# Designing a nanobody against 2-iminobutanoate/2-iminopropanoate deaminase

Target deaminase: MNKHNKKTPVKTALFASKAPLEWAIVNNGTLYTAQIPIDDTGVVVAGGIEAQTRQTFNNLVHTLECAGESLDSVLQVLIYVTDREYLKTVNEVYAEYFSAPYPNRAAMVVAGLAREEILVEFVVYASATNAMIDSAAP

Starting nanobody, numbered sequentially: EVQLVESGGGLVQAGGSLRLSCAASGFDDPFVVYGWYRQAPGKQRVVVASIFDDDSPIYPDSVKGRFTISRDNAKNTVYLQMNSLKPEDTAVYYCAKYDIKKSKDRHWGQGTQVTVSS

Predicted starting complex, target first:
């Protein structure tokens, strides 16, 4: 009778979406998130695929940190780009952020993403077995 | 050894300003994120600003437009400029640091009290 199958939102500082979504959810030791290359005003960053990939990673790092996790907690990354030619740049930036052992990964070329200016989106699954940020600090 | 020391807290009237400072060692590390966090009495510690090594910042809506994070590599210092302060900004403010490529514990400062009177 006592089923506690709840989704727990992660509180982040990312610009609040007008769509009905949470930036991250934790359930049963797993964190679920999708990340897009928005700045702190919710605007997709200029500078093409490299700038967008870096911003998407920085938003991911921030989200993981808010849950008490880090990039070494990432289990799987699904990469969505709008042009196959973007994958080279995405891979170069990706290698700056991750080290072995790497997350599982898939990369897909899609016809479009939710906003026309978005060139890349990550869907990420991570371990979330650590506590939230320690509230007992002096 | 990483050490973080906050300063600049105090008592201020609503609408006022304070600048917090965080003196940090190891400022030359690549892919280091610094953040300012706050903890109000009886509440969880929450992020109020983050800054990446490319100086891009992230702020929650509750402080956006009022708070600005910055850093000065020459002084090994991270700042939080807080303007238009409100009583709900009353909290202990902490700075923190971590390396995004390596799984390490976060490094926290001791905290500095900010009290905003109405």
């Amino acid at each position: 009778m006592n089923k506690h199958n709840k989704k727990t939102p992660v509180k982040t500082a990312l610009f609040a979406s007008k769509a009905p979504l949470e930036w991250a959810i934790v359930n049963n030791g797993t964190l679920y998130t999708a990340q897009i290359p928005i700045d702190d005003t919710g605007v997709v960053v200029a500078g093409g695929i490299e700038a967008q990939t870096r911003q998407t990673f920085n938003n991911l790092v921030h989200t993981l940190e808010c849950a008490g996790e880090s990039l070494d907690s990432v289990l799987q990354v699904l990469i969505y780009v709008t042009d196959r030619e973007y994958l080279k740049t995405v891979n170069e930036v990706y290698a700056e952020y991750f080290s072995a052992p790497y997350p599982n990964r898939a990369a897909m070329v899609v016809a479009g993403l939710a906003r026309e200016e978005i060139l890349v989106e990550f869907v990420v699954y991570a371990s979330a077995t650590n506590a939230m940020i320690d509230s007992a600090a002096p | 050894e990483v050490q973080l020391v906050e300063s600049g807290g105090g008592l201020v009237q609503a609408g006022g300003s304070l600048r917090l400072s965080c003196a940090a060692s190891g400022f030359d590390d690549p892919f280091v994120v610094y953040g300012w966090y706050r903890q109000a009495p009886g509440k969880q510690r929450v992020v109020v600003a983050s800054i990446f090594d490319d100086d891009s910042p992230i702020y929650p809506d509750s402080v956006k437009g009022r708070f600005t994070i910055s850093r000065d590599n020459a002084k090994n210092t991270v700042y939080l400029q807080m303007n238009s302060l409100k009583p709900e900004d009353t909290a202990v403010y902490y700075c923190a640091k971590y390396d995004i490529k390596k799984s390490k514990d976060r490094h926290w400062g001791q905290g500095t009290q900010v009290t905003v009177s109405s």

All structures and binding changes described here are computational predictions, not experimental observations.

## CDR3, CDR2 and the target helix around Val61

What does Tyr98Gly do to the starting nanobody, our first template, where Tyr98 lies against target Val61 and Glu65?

Prediction: The candidate is a poorer predicted binder. It has no reliable modelled pose, but glycine presumably leaves that stretch of helix uncovered and loosens CDR3.

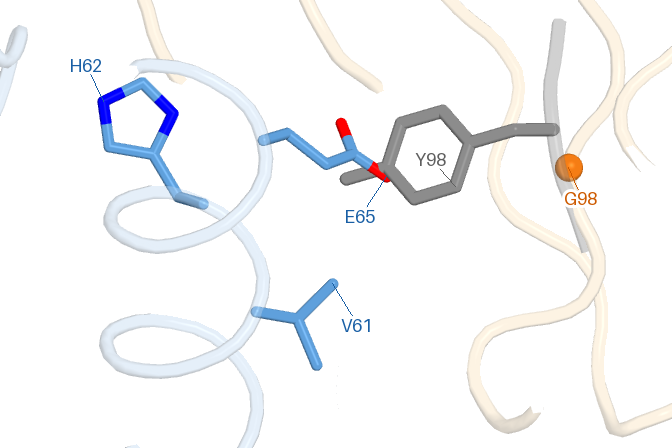
Tyr98Gly beside target Val61, His62 and Glu65, with the old side chain gray, the new orange and the target blue. These views use one predicted model apiece and draw its polar contacts as dashes; the text follows the consensus of the predictions, so the two can differ.

Binder Phe52 touches target Asn58 and Val61, while binder Arg106 forms a salt bridge with target Glu65. How does Phe52Tyr + Arg106Tyr fare?

Prediction: The calculation disfavors the pair and cannot place the nanobody with confidence. A buried hydroxyl or the missing positive charge could be responsible.

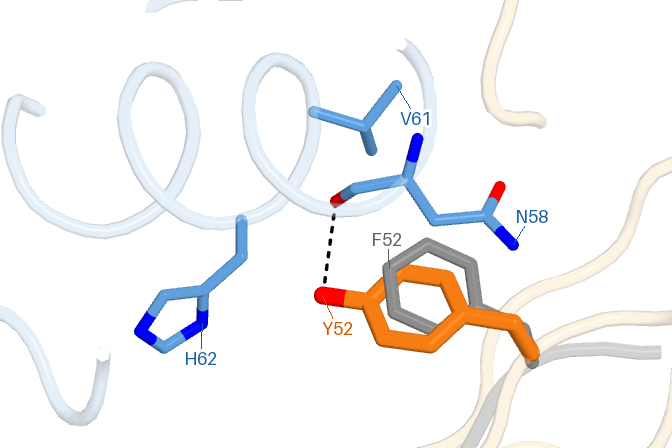
Phe52Tyr near target Asn58, Val61 and His62.

Binder Asp54 only grazes target Asn58. What follows from Asp54Asn?

Prediction: The mutation is predicted to improve binding and enters the template. Asn54 lightly touches target Gln55 and Asn58. Binder Ser56 gains a hydrogen bond to target Gln55, and binder Phe31 now meets target Tyr97. A neutral amide may be easier to bury here than a carboxylate.

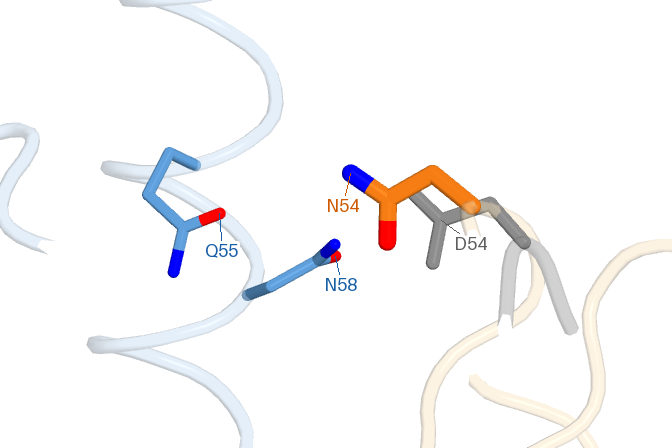
Asp54Asn beside target Gln55 and Asn58.

Binder Ile58 rests on target Ala13 and His62, while binder Lys104 has no lasting contact. What about Ile58Tyr + Lys104Arg?

Prediction: This candidate is far superior by the score and becomes the template. Tyr58 lies against target Leu14, Asn59 and His62, hydrogen bonding to the Asn59 side chain and the backbone of Asn58 and Asn59. Arg104 forms a salt bridge with target Glu69. Binder Asn54 gains hydrogen bonds to target Gln55 and Asn58, although the nanobody's framework residues Tyr37, Pro60 and Lys64 lose contacts. Tyrosine's ring and hydroxyl plausibly suit this partly polar surface, but either mutation could contribute.

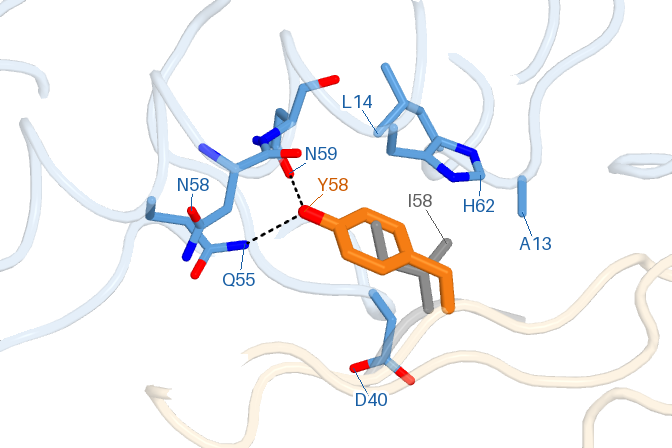
Ile58Tyr among target Ala13, Leu14, Asn58, Asn59 and His62.

## The patches around target Glu96 and His62

Binder Phe31 covers target Glu96 and Tyr97, and binder Tyr58 spans target Leu14, Asn58, Asn59 and His62. What does Phe31Asn + Tyr58Ile do?

Prediction: It is a much poorer predicted binder, with no dependable pose. Removing both rings probably weakens two separate patches at once.

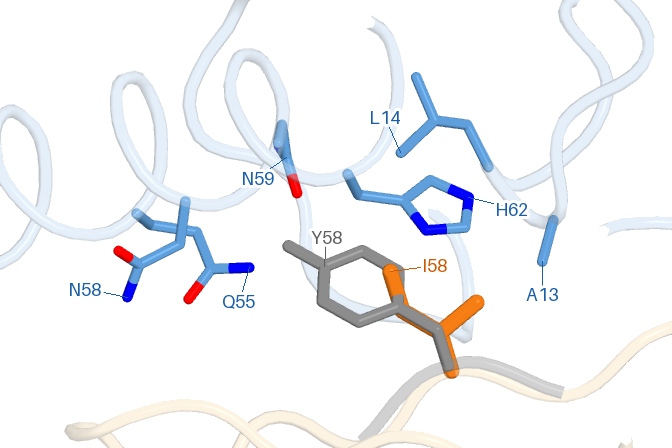
Tyr58Ile, overlaid on the template's pose, near target Leu14, Asn59 and His62.

Binder Lys101 hydrogen bonds to the backbone of target Glu96 and leans on neighboring Tyr97. How does Lys101Tyr compare?

Prediction: It is strongly disfavored by the calculation, and its placement is uncertain. A rigid ring may be unable to reach the backbone as slender, flexible lysine does.

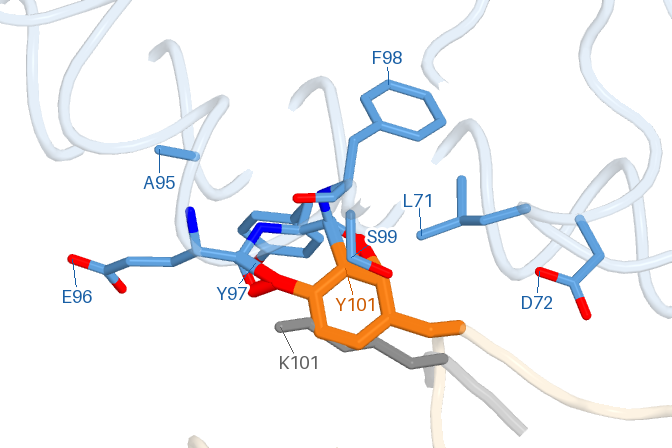
Lys101Tyr near target Glu96, Tyr97 and Ser99.

With binder Phe31 still on target Glu96 and Tyr97, and binder Tyr58 bonded to target Asn58 and Asn59, what comes of Phe31Arg + Tyr58Thr?

Prediction: The pair is predicted to impair binding. Arg31 makes a salt bridge with target Glu96 and hydrogen bonds to its backbone and to Tyr97, but approaches the target's positive Arg54. Thr58 retains only the contact with target His62. The new polar contacts apparently fail to repay what the rings provide.

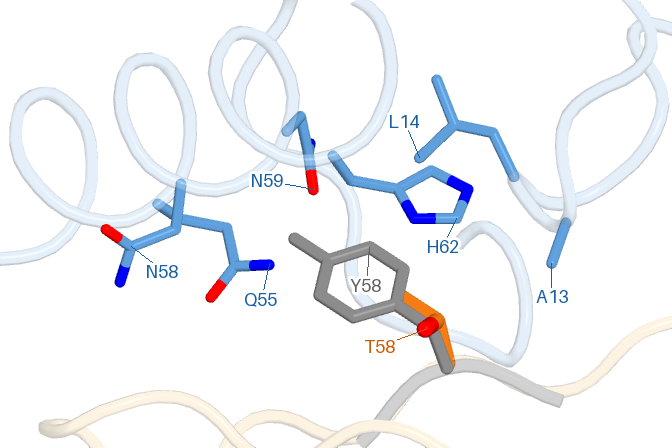
Tyr58Thr near target Leu14, Asn59 and His62.

Binder Tyr59 merely brushes target Ala13 and Asp40. What is the effect of Tyr59Lys?

Prediction: The candidate is far inferior by the score and yields no trustworthy pose. Such faint contacts do not explain the loss; perhaps the tyrosine supports the nanobody's own structure.

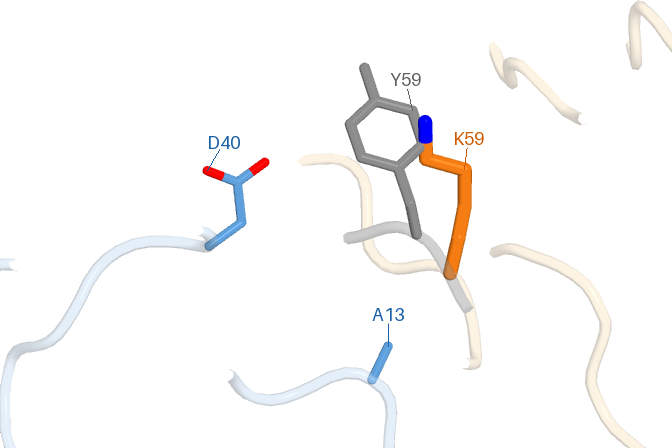
Tyr59Lys beside target Ala13 and Asp40.

Binder Tyr98 now rests against target Glu65. How does Tyr98Ile fare?

Prediction: It is predicted to impair binding severely. Ile98 still touches Glu65, but binder Arg106 loses its salt bridge to that residue. Given the glycine result too, the ring may help organize CDR3.

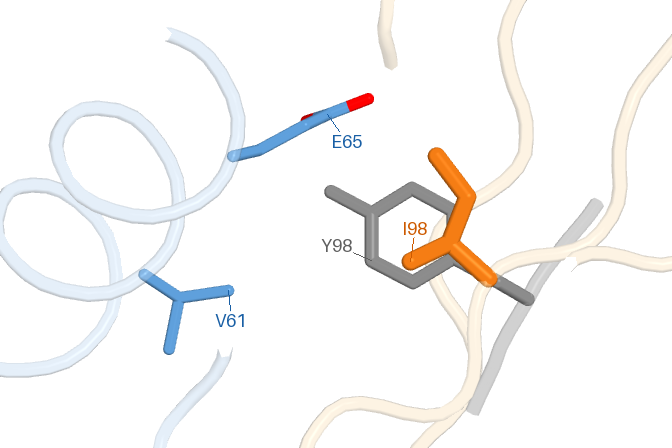
Tyr98Ile beside target Val61 and Glu65.

Binder Phe52 sits on target Asn58, Val61 and His62. What happens with Phe52Arg?

Prediction: This is a much poorer predicted binder, whose pose remains unresolved. The likely cost is putting a charge where a nonpolar ring covers the target's valine.

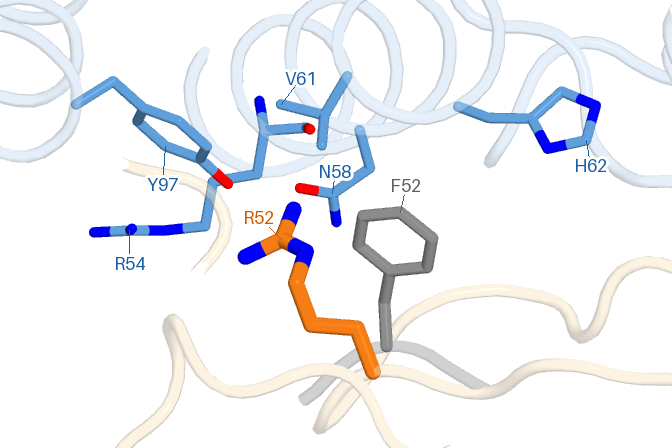
Phe52Arg, overlaid on the template's pose, near target Arg54, Asn58, Val61 and His62.

## CDR1 opposite target Glu96 and Tyr97

Binder Pro30 makes no consistent contact with the target. What does Pro30Arg do?

Prediction: The calculation favors it, and it joins the template. Arg30 forms a salt bridge with target Glu96, which seems to outweigh repulsion from nearby target Arg54. Unlike arginine at position 31, it adds charge while keeping the hydrophobic side chain there.

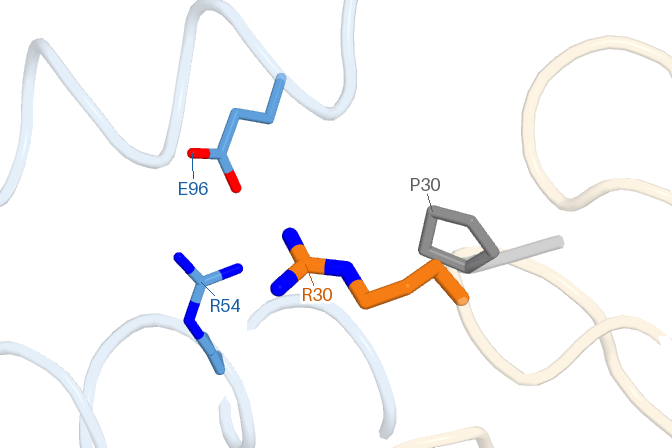
Pro30Arg near target Arg54 and Glu96.

Next door, binder Phe31 contacts target Glu96 and Tyr97. How does Phe31Leu compare?

Prediction: It gives a better predicted binder and is carried forward. Leu31 keeps both contacts, while binder Ile100 loses touch with target Val61. The contacts do not explain the gain, though a smaller hydrophobic side chain may fit more comfortably.

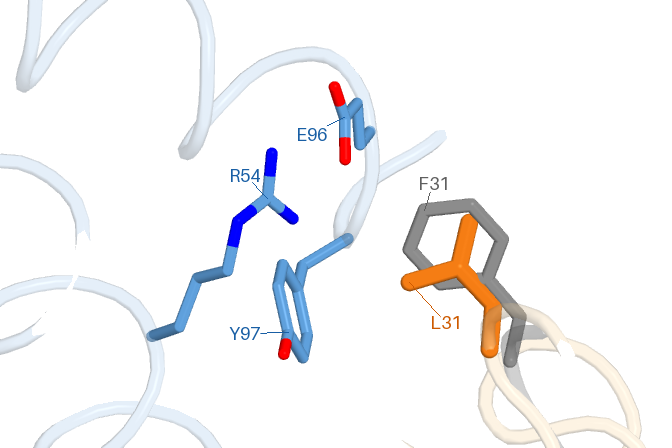
Phe31Leu near target Arg54, Glu96 and Tyr97.

## Polar contacts around target Gln55 and Glu69

Binder Asn54 hydrogen bonds to target Gln55 and Asn58. What follows from Asn54Trp?

Prediction: The candidate is heavily disfavored by the calculation, and no clear binding arrangement emerges. Tryptophan is probably too bulky and cannot reproduce the amide's bonding.

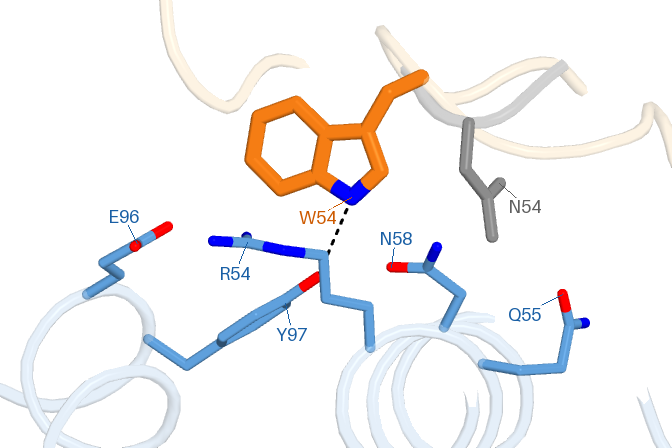
Asn54Trp near target Arg54, Gln55 and Asn58.

Binder Ser56 hydrogen bonds to target Gln55, and binder Arg104 pairs with target Glu69 and Asp72. What about Ser56Gln + Arg104Lys?

Prediction: Predicted binding is about unchanged, so the template stays. Gln56 rests against target Gln55 without the hydrogen bond, and Lys104 finds no steady partner. Binder Tyr58 gains a hydrogen bond to target Gln55 and packing against Asn59. Either these gains offset the losses, or the salt bridges contribute little.

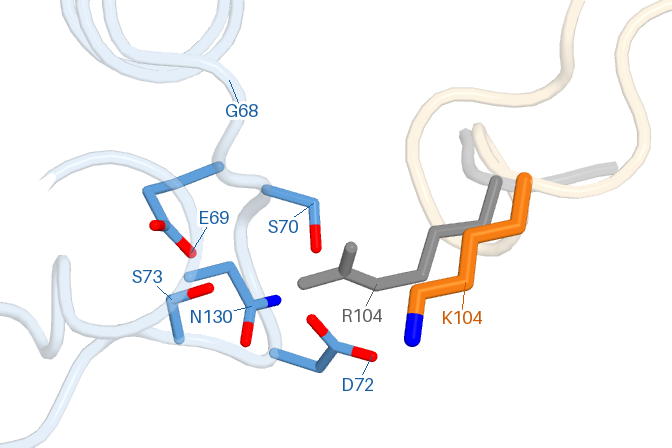
Arg104Lys near target Glu69 and Asp72.

Binder Tyr58 touches target Leu14 and His62 and hydrogen bonds to target Asn58 and Asn59. What does Tyr58Leu do alone?

Prediction: It is inferior by the score. Leu58 contacts target Leu14, Asp40 and His62 but makes none of those hydrogen bonds, and contacts elsewhere rearrange. This suggests that hydrophobic packing supplies only part of tyrosine's value.

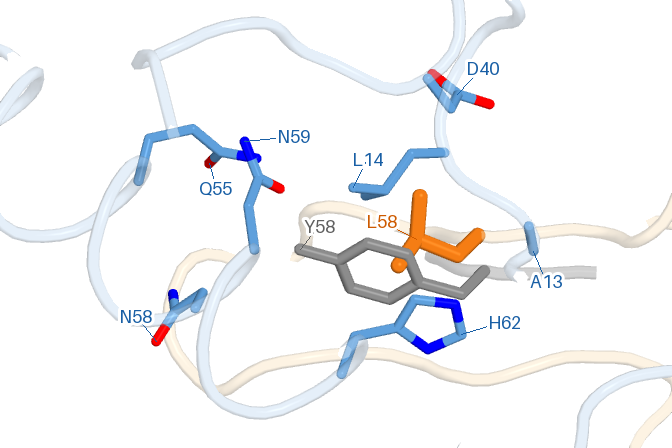
Tyr58Leu among target Leu14, Asp40, Asn59 and His62.

Binder Leu31 lies on target Glu96 and Tyr97, while binder Asn54 bonds to target Gln55 and Asn58. How does Leu31Phe + Asn54Val fare?

Prediction: It is predicted to impair binding greatly. The nanobody shifts, Phe31 touches only target Glu96, and Val54 has no stable contact. Binder Ser56 switches its hydrogen bond from target Gln55 to Asn58. Losing the amide probably adds to the cost of restoring phenylalanine.

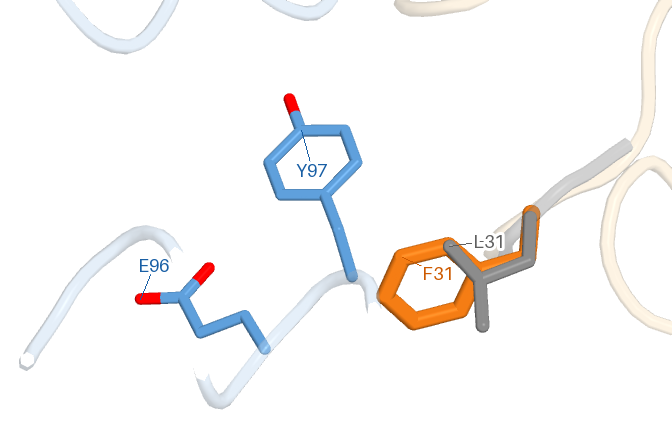
Leu31Phe near target Glu96 and Tyr97, with the template overlaid on the new pose.

Binder Ser56 still hydrogen bonds to target Gln55 in the template. What is the effect of Ser56Lys?

Prediction: The result is a poorer predicted binder. Lys56 touches Gln55 without bonding to it, and binder Asn54 loses its hydrogen bond to target Asn58. Despite new contacts from binder Tyr58 and Lys101, the long, charged side chain seems to disturb this polar network.

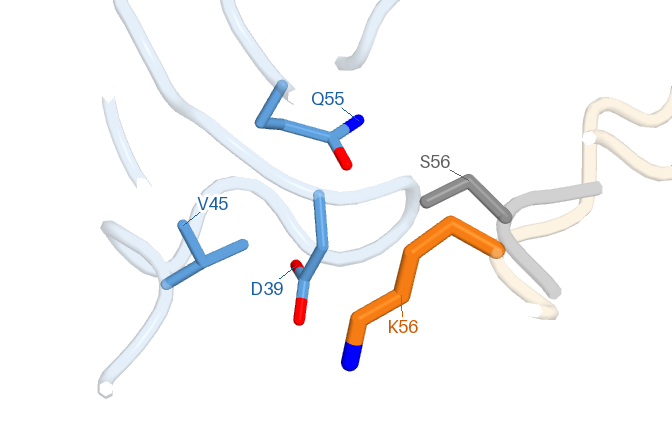
Ser56Lys near target Asp39, Val45 and Gln55.

## The whole interface

The best design carries Pro30Arg + Phe31Leu + Asp54Asn + Ile58Tyr + Lys104Arg. It is a far better predicted binder than the starting nanobody, and its interface is modelled with confidence.

Final sequence: EVQLVESGGGLVQAGGSLRLSCAASGFDDRLVVYGWYRQAPGKQRVVVASIFDNDSPYYPDSVKGRFTISRDNAKNTVYLQMNSLKPEDTAVYYCAKYDIKKSRDRHWGQGTQVTVSS

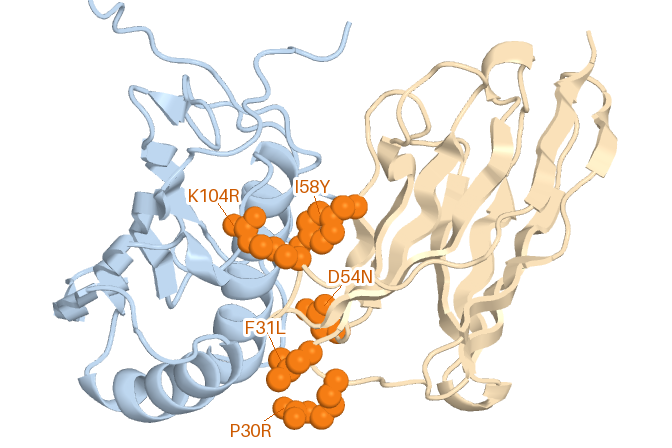
The final complex, with the target pale blue, the binder pale orange and the mutated side chains as orange spheres.

In CDR2, the predictions favor a nonpolar ring at binder position 52 over target Val61, and neutral hydrogen bonding partners along the same helix. Binder Asn54 and Ser56 serve the patch at target Gln55 and Asn58, while binder Tyr58 combines packing with bonds to the helix backbone. Binder Tyr59 is worth keeping despite its faint contacts.

Around target Glu96 and Tyr97, they favor arginine at binder position 30, leucine at 31 and lysine at 101. Binder Tyr98 and Arg106 engage target Glu65. Binder Arg104 reaches target Glu69 and Asp72, although its separate benefit is unproven.

The calculations argue against removing the rings at binder positions 52, 58, 59 and 98, placing acidic or hydrophobic residues at 54, or introducing lysine at 56 or tyrosine at 101. Added positive charge looks most useful where it reaches a target carboxylate without sacrificing existing packing or hydrogen bonds.